User: The target is a CoA-binding protein from Campylobacterales, and the sequence here may be only one of its domains. The binder is a 92-residue minibinder.

Target sequence: MDTKIFQNIHTIAIIGLSPNQQKDSFKVANFLIQKGFEVIPIYPKEDIILGKKVFRSYTQAHNNHKIDCVVIFRKSEKCFEIAQEIITQTPLPKIVWLQLGITNIYAKKILEDKNIIFVENRCIKIELQKNGIS
Starting binder: NFSLAERLAVLVYNIFAAGYKKLKKMSKEKLIELIKKRLIEKGLGHLAKKFSDEDIEEIIDKAFKIFASDDSSLEKFKQLEKFAAEFLKRVQ

Computed backbone of the complex, before any changes:
Amino acid sequence: MDTKIFQNIHTIAIIGLSPNQQKDSFKVANFLIQKGFEVIPIYPKEDIILGKKVFRSYTQAHNNHKIDCVVIFRKSEKCFEIAQEIITQTPLPKIVWLQLGITNIYAKKILEDKNIIFVENRCIKIELQKNGIS
Amino acid sequence: NFSLAERLAVLVYNIFAAGYKKLKKMSKEKLIELIKKRLIEKGLGHLAKKFSDEDIEEIIDKAFKIFASDDSSLEKFKQLEKFAAEFLKRVQ
């Protein structure tokens, strides 16, 4: 994949960022932090994950940070309501990324209509490593 | 590569989902102009020319009815898709 889409991406919100070090969401978040991205955890539990304040919803995180990219580790059937929440905020993120195994055609429809770059069923860590961001 | 009905439904959904409360305060004339503008912006200008103001008002009234319901966001979107498909058959 062409990773030029990450030009001017500084802040990445991760929805479903688990505090469990064995989960892919934690490993991906840690990778992104190590590569210099500002990571904003969104998760229903914990106050701190990877040294970062945890928010309970996209709206809460958006009210406190300018979010350039949203990475989603949630079940496919949950992604439409998350996408709807995203499109109601201003400003919009540049990228919404559904992780490996996660797809949603309805989320794709409403997000791409807002000129948001939509990626699904790919691991952001793997895609960045493929293009020399290791 | 979405159908014409899917493209119309997405356009209407995204207008109403983002600004339902603000839209309730707008005149019908301004809402009609907003819909026409968005159709042109999304490459659906041929629909903007084809639709009468009464056609666009029908779209607006249906969207308000759908968004006033207690249905889930996904159900509201699916209702708009069904409406758009039926509507386009009638005006073609």
């Amino acid at each position: 994949m062409d990773t030029k889409i990450f030009q001017n991406i500084h802040t990445i919100a991760i929805i479903g960022l688990s505090p469990n070090q064995q989960k892919d969401s934690f490993k991906v978040a840690n990778f992104l932090i190590q590569k210099g991205f500002e990571v904003i955890p969104i998760y229903p539990k914990e106050d701190i994950i990877l040294g970062k304040k945890v928010f309970r919803s996209y709206t809460q995180a958006h009210n406190n940070h300018k979010i350039d990219c949203v990475v989603i580790f949630r079940k496919s059937e949950k992604c439409f309501e998350i996408a709807q929440e995203i499109i109601t905020q201003t400003p919009l993120p540049k990228i919404v990324w559904l992780q490996l195994g996660i797809t949603n055609i309805y989320a794709k429809k409403i997000l791409e209509d807002k000129n948001i770059i939509f990626v699904e069923n790919r691991c952001i860590k793997i895609e960045l490593q493929k293009n020399g961001i290791s | 590569n979405f159908s014409l009905a899917e493209r119309l439904a997405v356009l209407v959904y995204n207008i109403f989902a983002a600004g339902y409360k603000k839209l309730k305060k707008m005149s019908k004339e301004k809402l009609i102009e907003l819909i026409k503008k968005r159709l042109i912006e999304k490459g659906l200008g041929h629909l903007a020319k084809k639709f009468s103001d009464e056609d666009i008002e029908e779209i607006i009234d249906k969207a308000f009815k759908i968004f006033a319901s207690d249905d889930s966001s996904l159900e509201k979107f699916k209702q708009l898709e069904k409406f758009a498909a039926e509507f386009l058959k009638r005006v073609q």

What does the site look like?

Model: It is a helical surface on the target. Phe80, Ile87, Tyr106 and Ile110 offer greasy or aromatic contact, while Lys109, Asp113 and Lys114 add charge, with Gln84 between. The starting binder covers it mainly with helices 1 and 5, and Lys42 on helix 2 reaches Asp113. Everything said here about structure and binding comes from computation; none of it has been measured at the bench.

User: The first round works on helix 1 of the binder, with E6Q+V10F+N14R. What happens?

Model: In the starting design, Glu6 forms a salt bridge with the target's Lys109, Val10 rests against Lys109 and Asp113, and Asn14 hydrogen-bonds to Asp113 and to the backbone of Ile110. The triple mutant is expected to be a much weaker binder, so the working design stays as it was. The model no longer places the binder with confidence. One likely factor is that glutamine, being neutral, cannot keep the salt bridge to Lys109, but the three changes can't be separated.

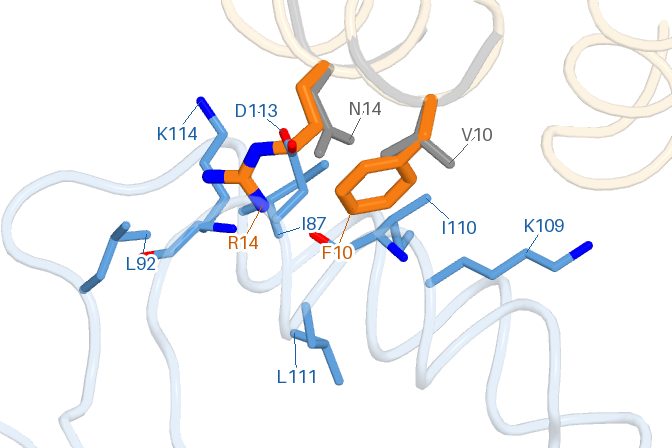
Close-up of N14R and V10F near the target's Lys109, Ile110 and Asp113, with the old side chains gray, the new ones orange and the target's residues blue. These views use one predicted model apiece and draw its polar contacts as dashes; some don't hold up in repeat predictions, and the text doesn't count them.

User: Next is F2Y+A17S+S73F, spread over the N-terminal loop, helix 1 and helix 5.

Model: Phe2 lies against Lys109, Ala17 makes only slight contact around Gln84, and Ser73 sits on Phe80. This version is a better predicted binder and becomes the working design. Tyr2 stays on Lys109, Phe73 now lies against Gln84, and the unchanged Tyr13 gains a hydrogen bond to Gln84. The larger side chain at 73 may offer more surface to the target, though the round doesn't isolate it.

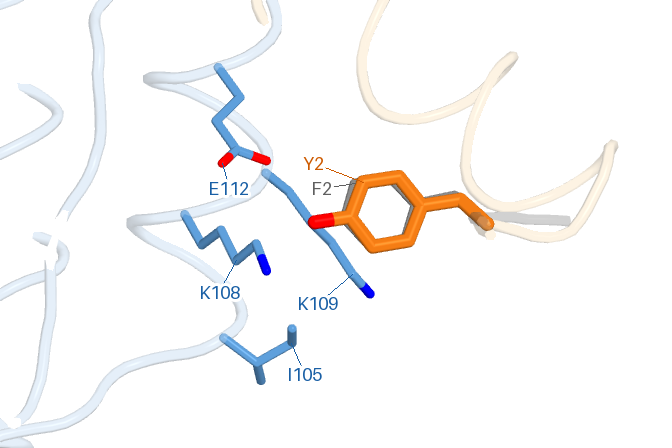
Close-up of F2Y beside the target's Lys108, Lys109 and Glu112.

User: Now three neighbors on helix 5 of the binder: L74M+F77W+K78R.

Model: Leu74 touches Phe80 and Tyr106, Phe77 spans Phe80, Tyr106, Lys109 and Ile110, and Lys78 lies along Tyr106. Predicted binding is sharply reduced, and the mutations are dropped. No trustworthy placement remains. Each swap keeps the general character of its side chain, so a tight fit may matter here, with tryptophan perhaps too bulky for Phe77's place.

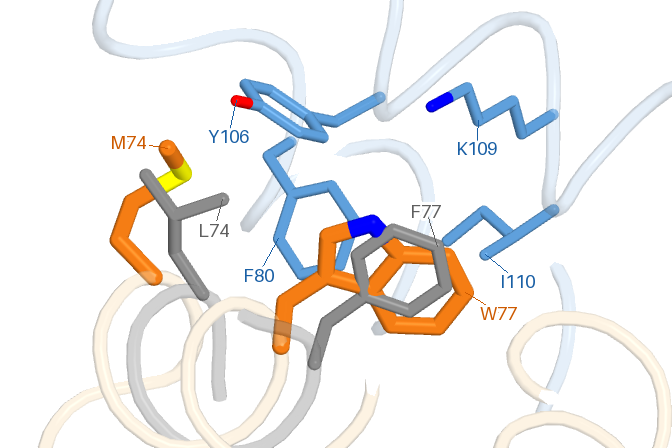
Close-up of F77W and L74M near the target's Phe80, Tyr106, Lys109 and Ile110, laid onto the earlier design's pose.

User: What about F73V+L74M+K78Y, on the same helix?

Model: Phe73 contacts Gln84, Leu74 covers Phe80 and Tyr106, and Lys78 rests on Tyr106. The modelled interface deteriorates badly, and the working design is kept. Its position on the target becomes uncertain. Valine is much smaller than phenylalanine and probably covers less of the target, but the other two mutations may share the blame.

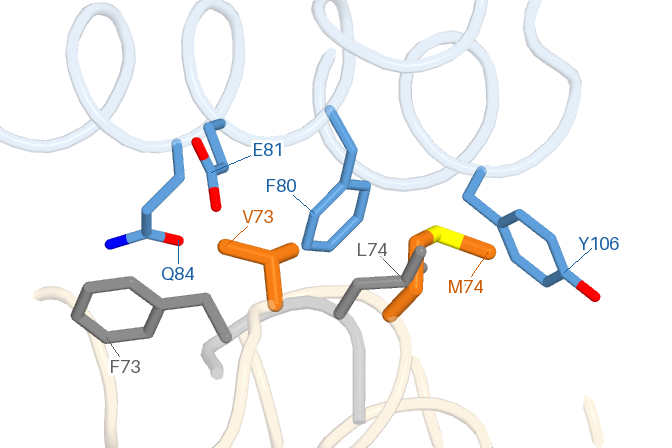
Close-up of L74M and F73V near the target's Phe80, Gln84 and Tyr106, laid onto the earlier design's pose.

User: Then a single mutation, F73Y.

Model: Phe73 lies against Gln84. With tyrosine there the modelled interface improves, and since nothing else changes, the gain belongs to this mutation. It is carried forward. Tyr73 keeps the Gln84 contact, and Tyr2, some way off, picks up a hydrogen bond to Glu112. Tyrosine's added polarity may suit the edge near Gln84, though the contacts at 73 itself hardly explain the gain.

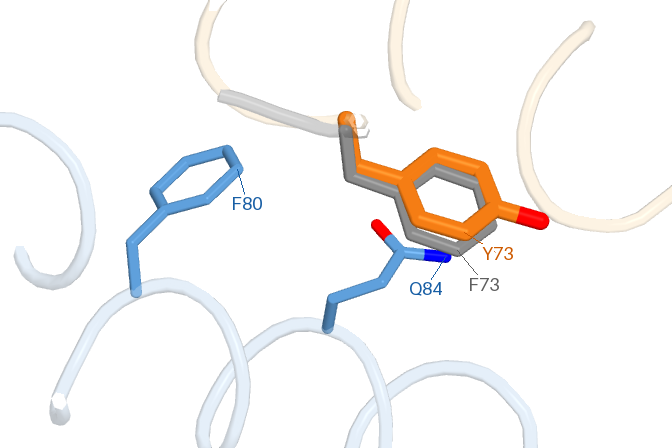
Close-up of F73Y beside the target's Phe80 and Gln84.

User: The next round is Y2V+V10L+Y13M, in the loop and helix 1.

Model: Tyr2 holds Lys109 and Glu112, Val10 sits on Lys109 and Asp113, and Tyr13 touches Phe80, Gln84 and Ile110. The trio is expected to hurt binding greatly, and it is not kept. The binder is modelled in a different place: Val2 grazes Arg122, the backbone of Leu10 hydrogen-bonds to Asn121, and Met13 meets Leu100. Losing two aromatic side chains may have loosened its hold on the original site.

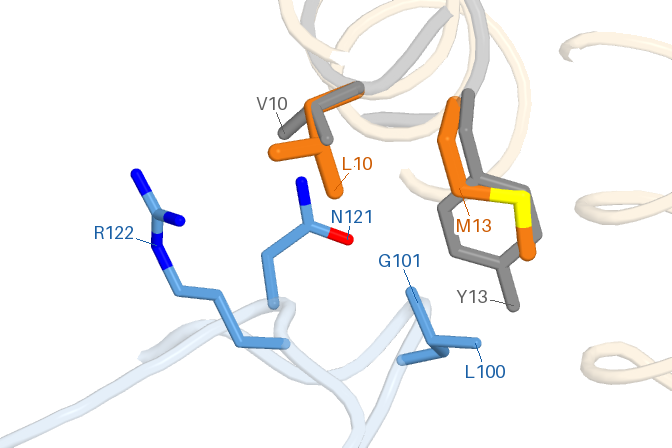
Close-up of Y13M and V10L near the target's Leu100, Asn121 and Arg122, with the old binder laid onto the new pose.

User: And E6I+K42F+L74R, on helices 1, 2 and 5?

Model: Glu6 pairs with Lys109, Lys42 pairs with Asp113 and also hydrogen-bonds to its backbone, and Leu74 covers Phe80 and Tyr106. This is a far poorer predicted binder, so the working design stands. The model can't settle on a placement. Isoleucine and phenylalanine carry no charge, so both salt bridges are lost, which probably contributes.

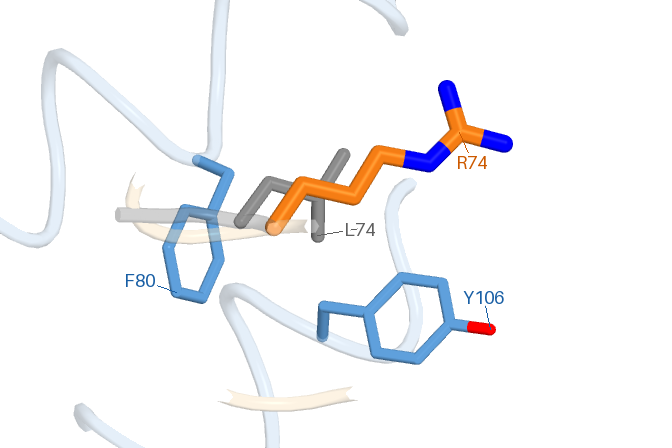
Close-up of L74R near the target's Phe80 and Tyr106, laid onto the earlier design's pose.

User: How does V10D+N14A+L74M do?

Model: Val10 touches Lys109 and Asp113, Asn14 hydrogen-bonds to Asp113 and the backbone of Ile110, and Leu74 lies on Phe80 and Tyr106. Predicted binding is strongly reduced, and the mutations are set aside. Confidence in the pose is gone. Aspartate at 10 would bring negative charge close to Asp113, and alanine can't make the side-chain hydrogen bonds of Asn14; either could matter.

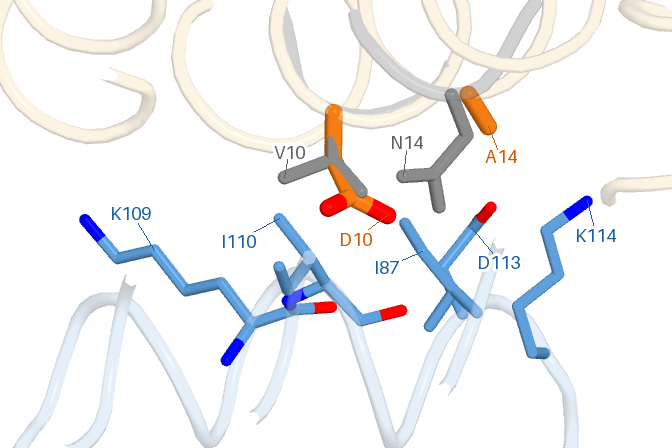
Close-up of V10D and N14A near the target's Lys109, Ile110 and Asp113, laid onto the earlier design's pose.

User: Back to helix 5, with Y73I+F77S+K78E.

Model: Tyr73 sits by Gln84, Phe77 spans Phe80, Tyr106, Lys109 and Ile110, and Lys78 lies on Tyr106. The result is expected to be a far weaker binder and is rejected, with no reliable pose. Serine is small and polar, so it probably gives up most of Phe77's greasy contact, though the round doesn't single it out.

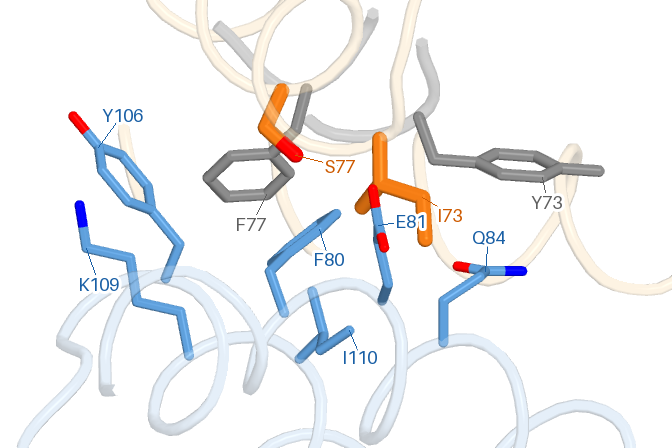
Close-up of F77S and Y73I near the target's Phe80, Gln84, Tyr106 and Ile110, laid onto the earlier design's pose.

User: Next, Y2W+Y13K+E81K.

Model: Tyr2 contacts Lys109 and Glu112, Tyr13 contacts Phe80, Gln84 and Ile110, and Glu81 on helix 5 forms a salt bridge with Lys109. The modelled interface deteriorates severely; the working design is unchanged. Again the pose is unclear. Lysine at 81 would put like charges together at Lys109, a plausible part of the loss.

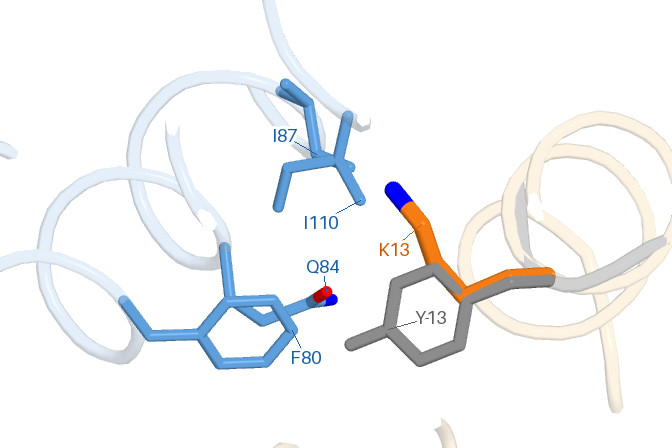
Close-up of Y13K near the target's Phe80, Gln84 and Ile110, laid onto the earlier design's pose.

User: And V10A+N14R+E81W?

Model: Val10 touches Lys109 and Asp113, Asn14 hydrogen-bonds to Asp113 and the backbone of Ile110, and Glu81 pairs with Lys109. Taken together, the mutations are expected to hurt a great deal, and none is kept. The binder has no dependable placement. Alanine offers less contact than valine, and tryptophan can't replace glutamate's charge.

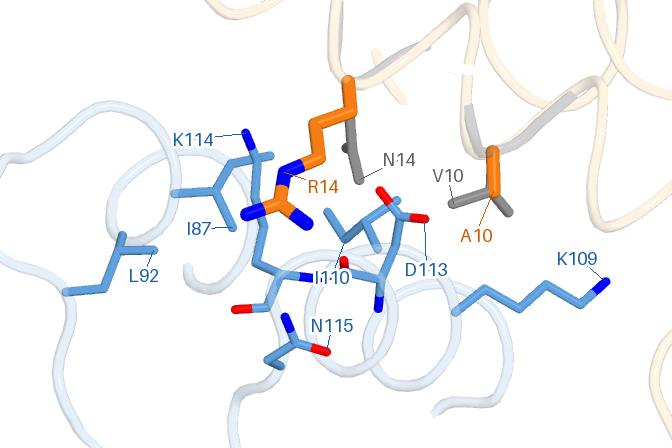
Close-up of N14R and V10A near the target's Lys109, Ile110 and Asp113, laid onto the earlier design's pose.

User: The following round is Y2T+K42Q+E81R.

Model: Tyr2 holds Lys109 and Glu112, Lys42 pairs with Asp113, and Glu81 pairs with Lys109. This is a much poorer predicted binder, and the working design remains. Its pose can't be trusted. Glutamine drops the charge facing Asp113, while arginine would set positive against positive at Lys109, so weaker electrostatics are a fair guess.

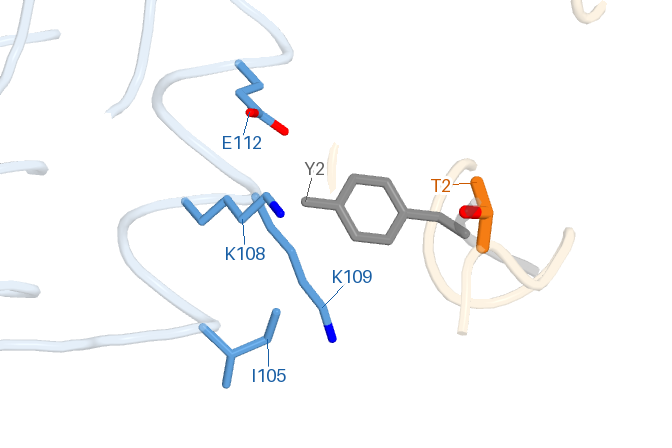
Close-up of Y2T near the target's Lys108, Lys109 and Glu112, laid onto the earlier design's pose.

User: Now V10I+Y13F+A18E, all on helix 1.

Model: Val10 rests on Lys109 and Asp113, Tyr13 touches Phe80 and Ile110 and hydrogen-bonds to Gln84, and Ala18 has no steady contact. Predicted binding is improved, and all three mutations join the working design. Ile10 and Phe13 keep their predecessors' packing, Glu18 forms a salt bridge with Lys114, and Ser17 now meets Gln84 and Ile87. The hydrogen bonds from Tyr13 to Gln84 and Tyr2 to Glu112 disappear. The new charge pair may help, but the gain belongs to the set.

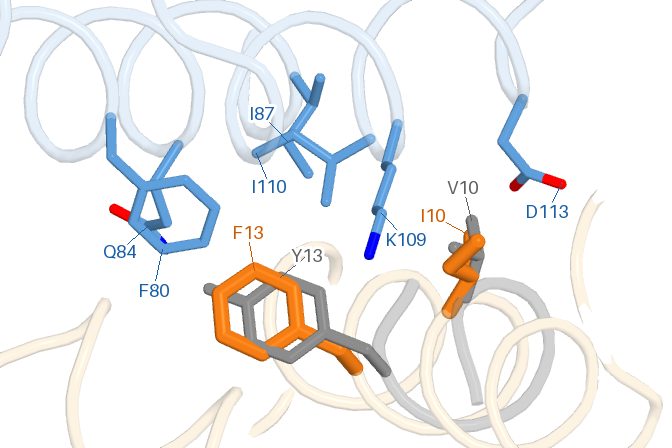
Close-up of Y13F and V10I near the target's Phe80, Gln84, Lys109 and Ile110.

User: What does L23F+G45P+Y73W do?

Model: Leu23 and Gly45 have no steady contact with the target, while Tyr73 touches Phe80 and Gln84. The trio is expected to help, and it is carried forward. Phe23 and Pro45 still don't meet the target; Trp73 keeps both old contacts and adds Glu81. Tryptophan's larger surface is a likely contributor, though the other two could act through the binder's own fold.

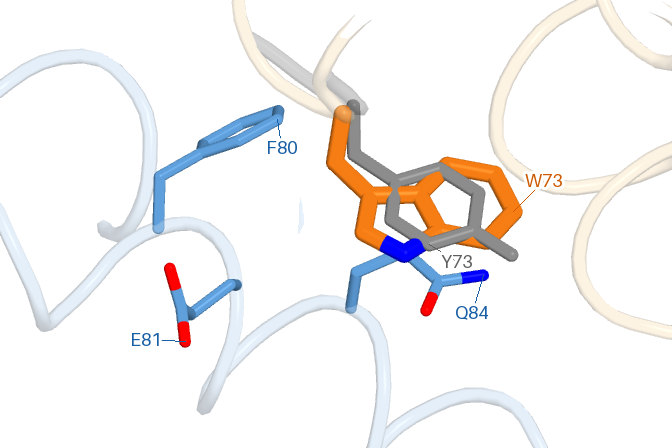
Close-up of Y73W beside the target's Phe80, Glu81 and Gln84.

User: Then E6W+K42Y+W73H.

Model: Glu6 pairs with Lys109, Lys42 with Asp113, and Trp73 covers Phe80, Glu81 and Gln84. Predicted binding falls steeply, so the mutations are discarded. No firm pose survives. Two charged partners are replaced by uncharged aromatics, which probably costs both salt bridges, and histidine is smaller than tryptophan.

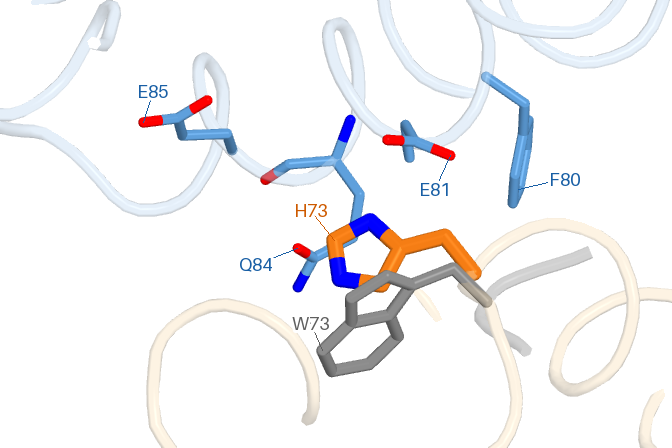
Close-up of W73H near the target's Phe80, Glu81 and Gln84, laid onto the earlier design's pose.

User: How about Y2F+F77L+E81V?

Model: Tyr2 lies on Lys109, Phe77 spans Phe80, Tyr106, Lys109 and Ile110, and Glu81 pairs with Lys109. This version is expected to be a far weaker binder, and the working design holds. The model again fails to fix the binder in place. Valine can't form Glu81's salt bridge, and leucine lacks Phe77's aromatic ring; which matters more is unknown.

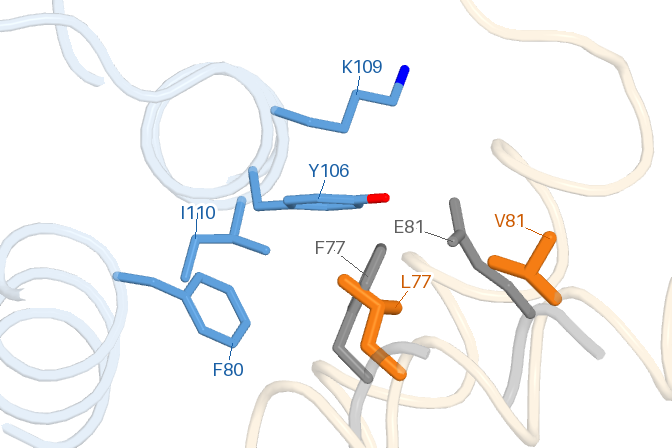
Close-up of F77L and E81V near the target's Phe80, Tyr106, Lys109 and Ile110.

User: And K42N+W73F+F77L?

Model: Lys42 pairs with Asp113, Trp73 touches Phe80, Glu81 and Gln84, and Phe77 covers its four residues. The modelled interface is much poorer, and the mutations are not adopted. Here the contacts can still be read: Asn42 hardly reaches Asp113, Phe73 loses Glu81, and Leu77 loses Lys109 and Ile110. Smaller side chains and a missing charge fit that pattern.

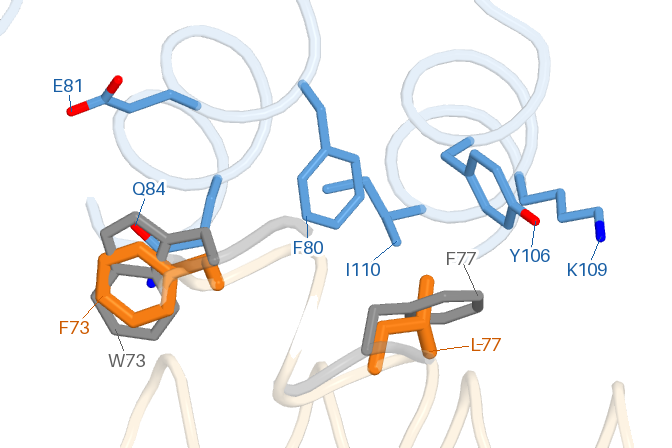
Close-up of F77L and W73F near the target's Phe80, Glu81, Tyr106 and Ile110.

User: So which design is best overall?

Model: The working design set by L23F+G45P+Y73W. It is predicted to bind far better than the starting one.

Best design: NYSLAERLAILVFNIFSEGYKKFKKMSKEKLIELIKKRLIEKGLPHLAKKFSDEDIEEIIDKAFKIFASDDSWLEKFKQLEKFAAEFLKRVQ

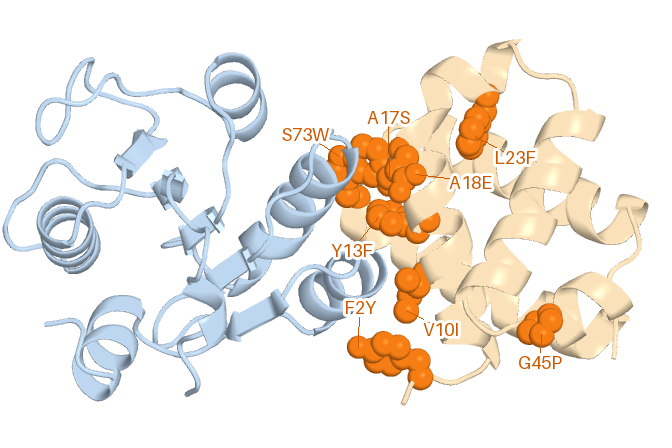
The whole final complex, with the target pale blue, the binder pale orange, and side chains that differ from the start shown as orange spheres.

User: What does this target want from a binder?

Model: The predictions favor an aromatic and greasy core framed by matched charges. At 73, large aromatics do best: tyrosine beats phenylalanine in a clean comparison, and tryptophan arrives with a further gain, though in company. Phe77 and Leu74 cover Phe80 and Tyr106, and every replacement tried there sits in a losing set. Position 13 favors tyrosine or phenylalanine, and position 10 valine or isoleucine.

Around that core, Glu6 and Glu81 answer Lys109, Lys42 answers Asp113, and Glu18 probably helps by answering Lys114. Asn14 is best left for its hydrogen bonds, as are Tyr2 on Lys109 and Lys78 on Tyr106.

What to avoid is removing or reversing those charges, or shrinking the aromatics at 73 and 77. Most losing rounds combine several mutations, so the blame at any single position stays tentative.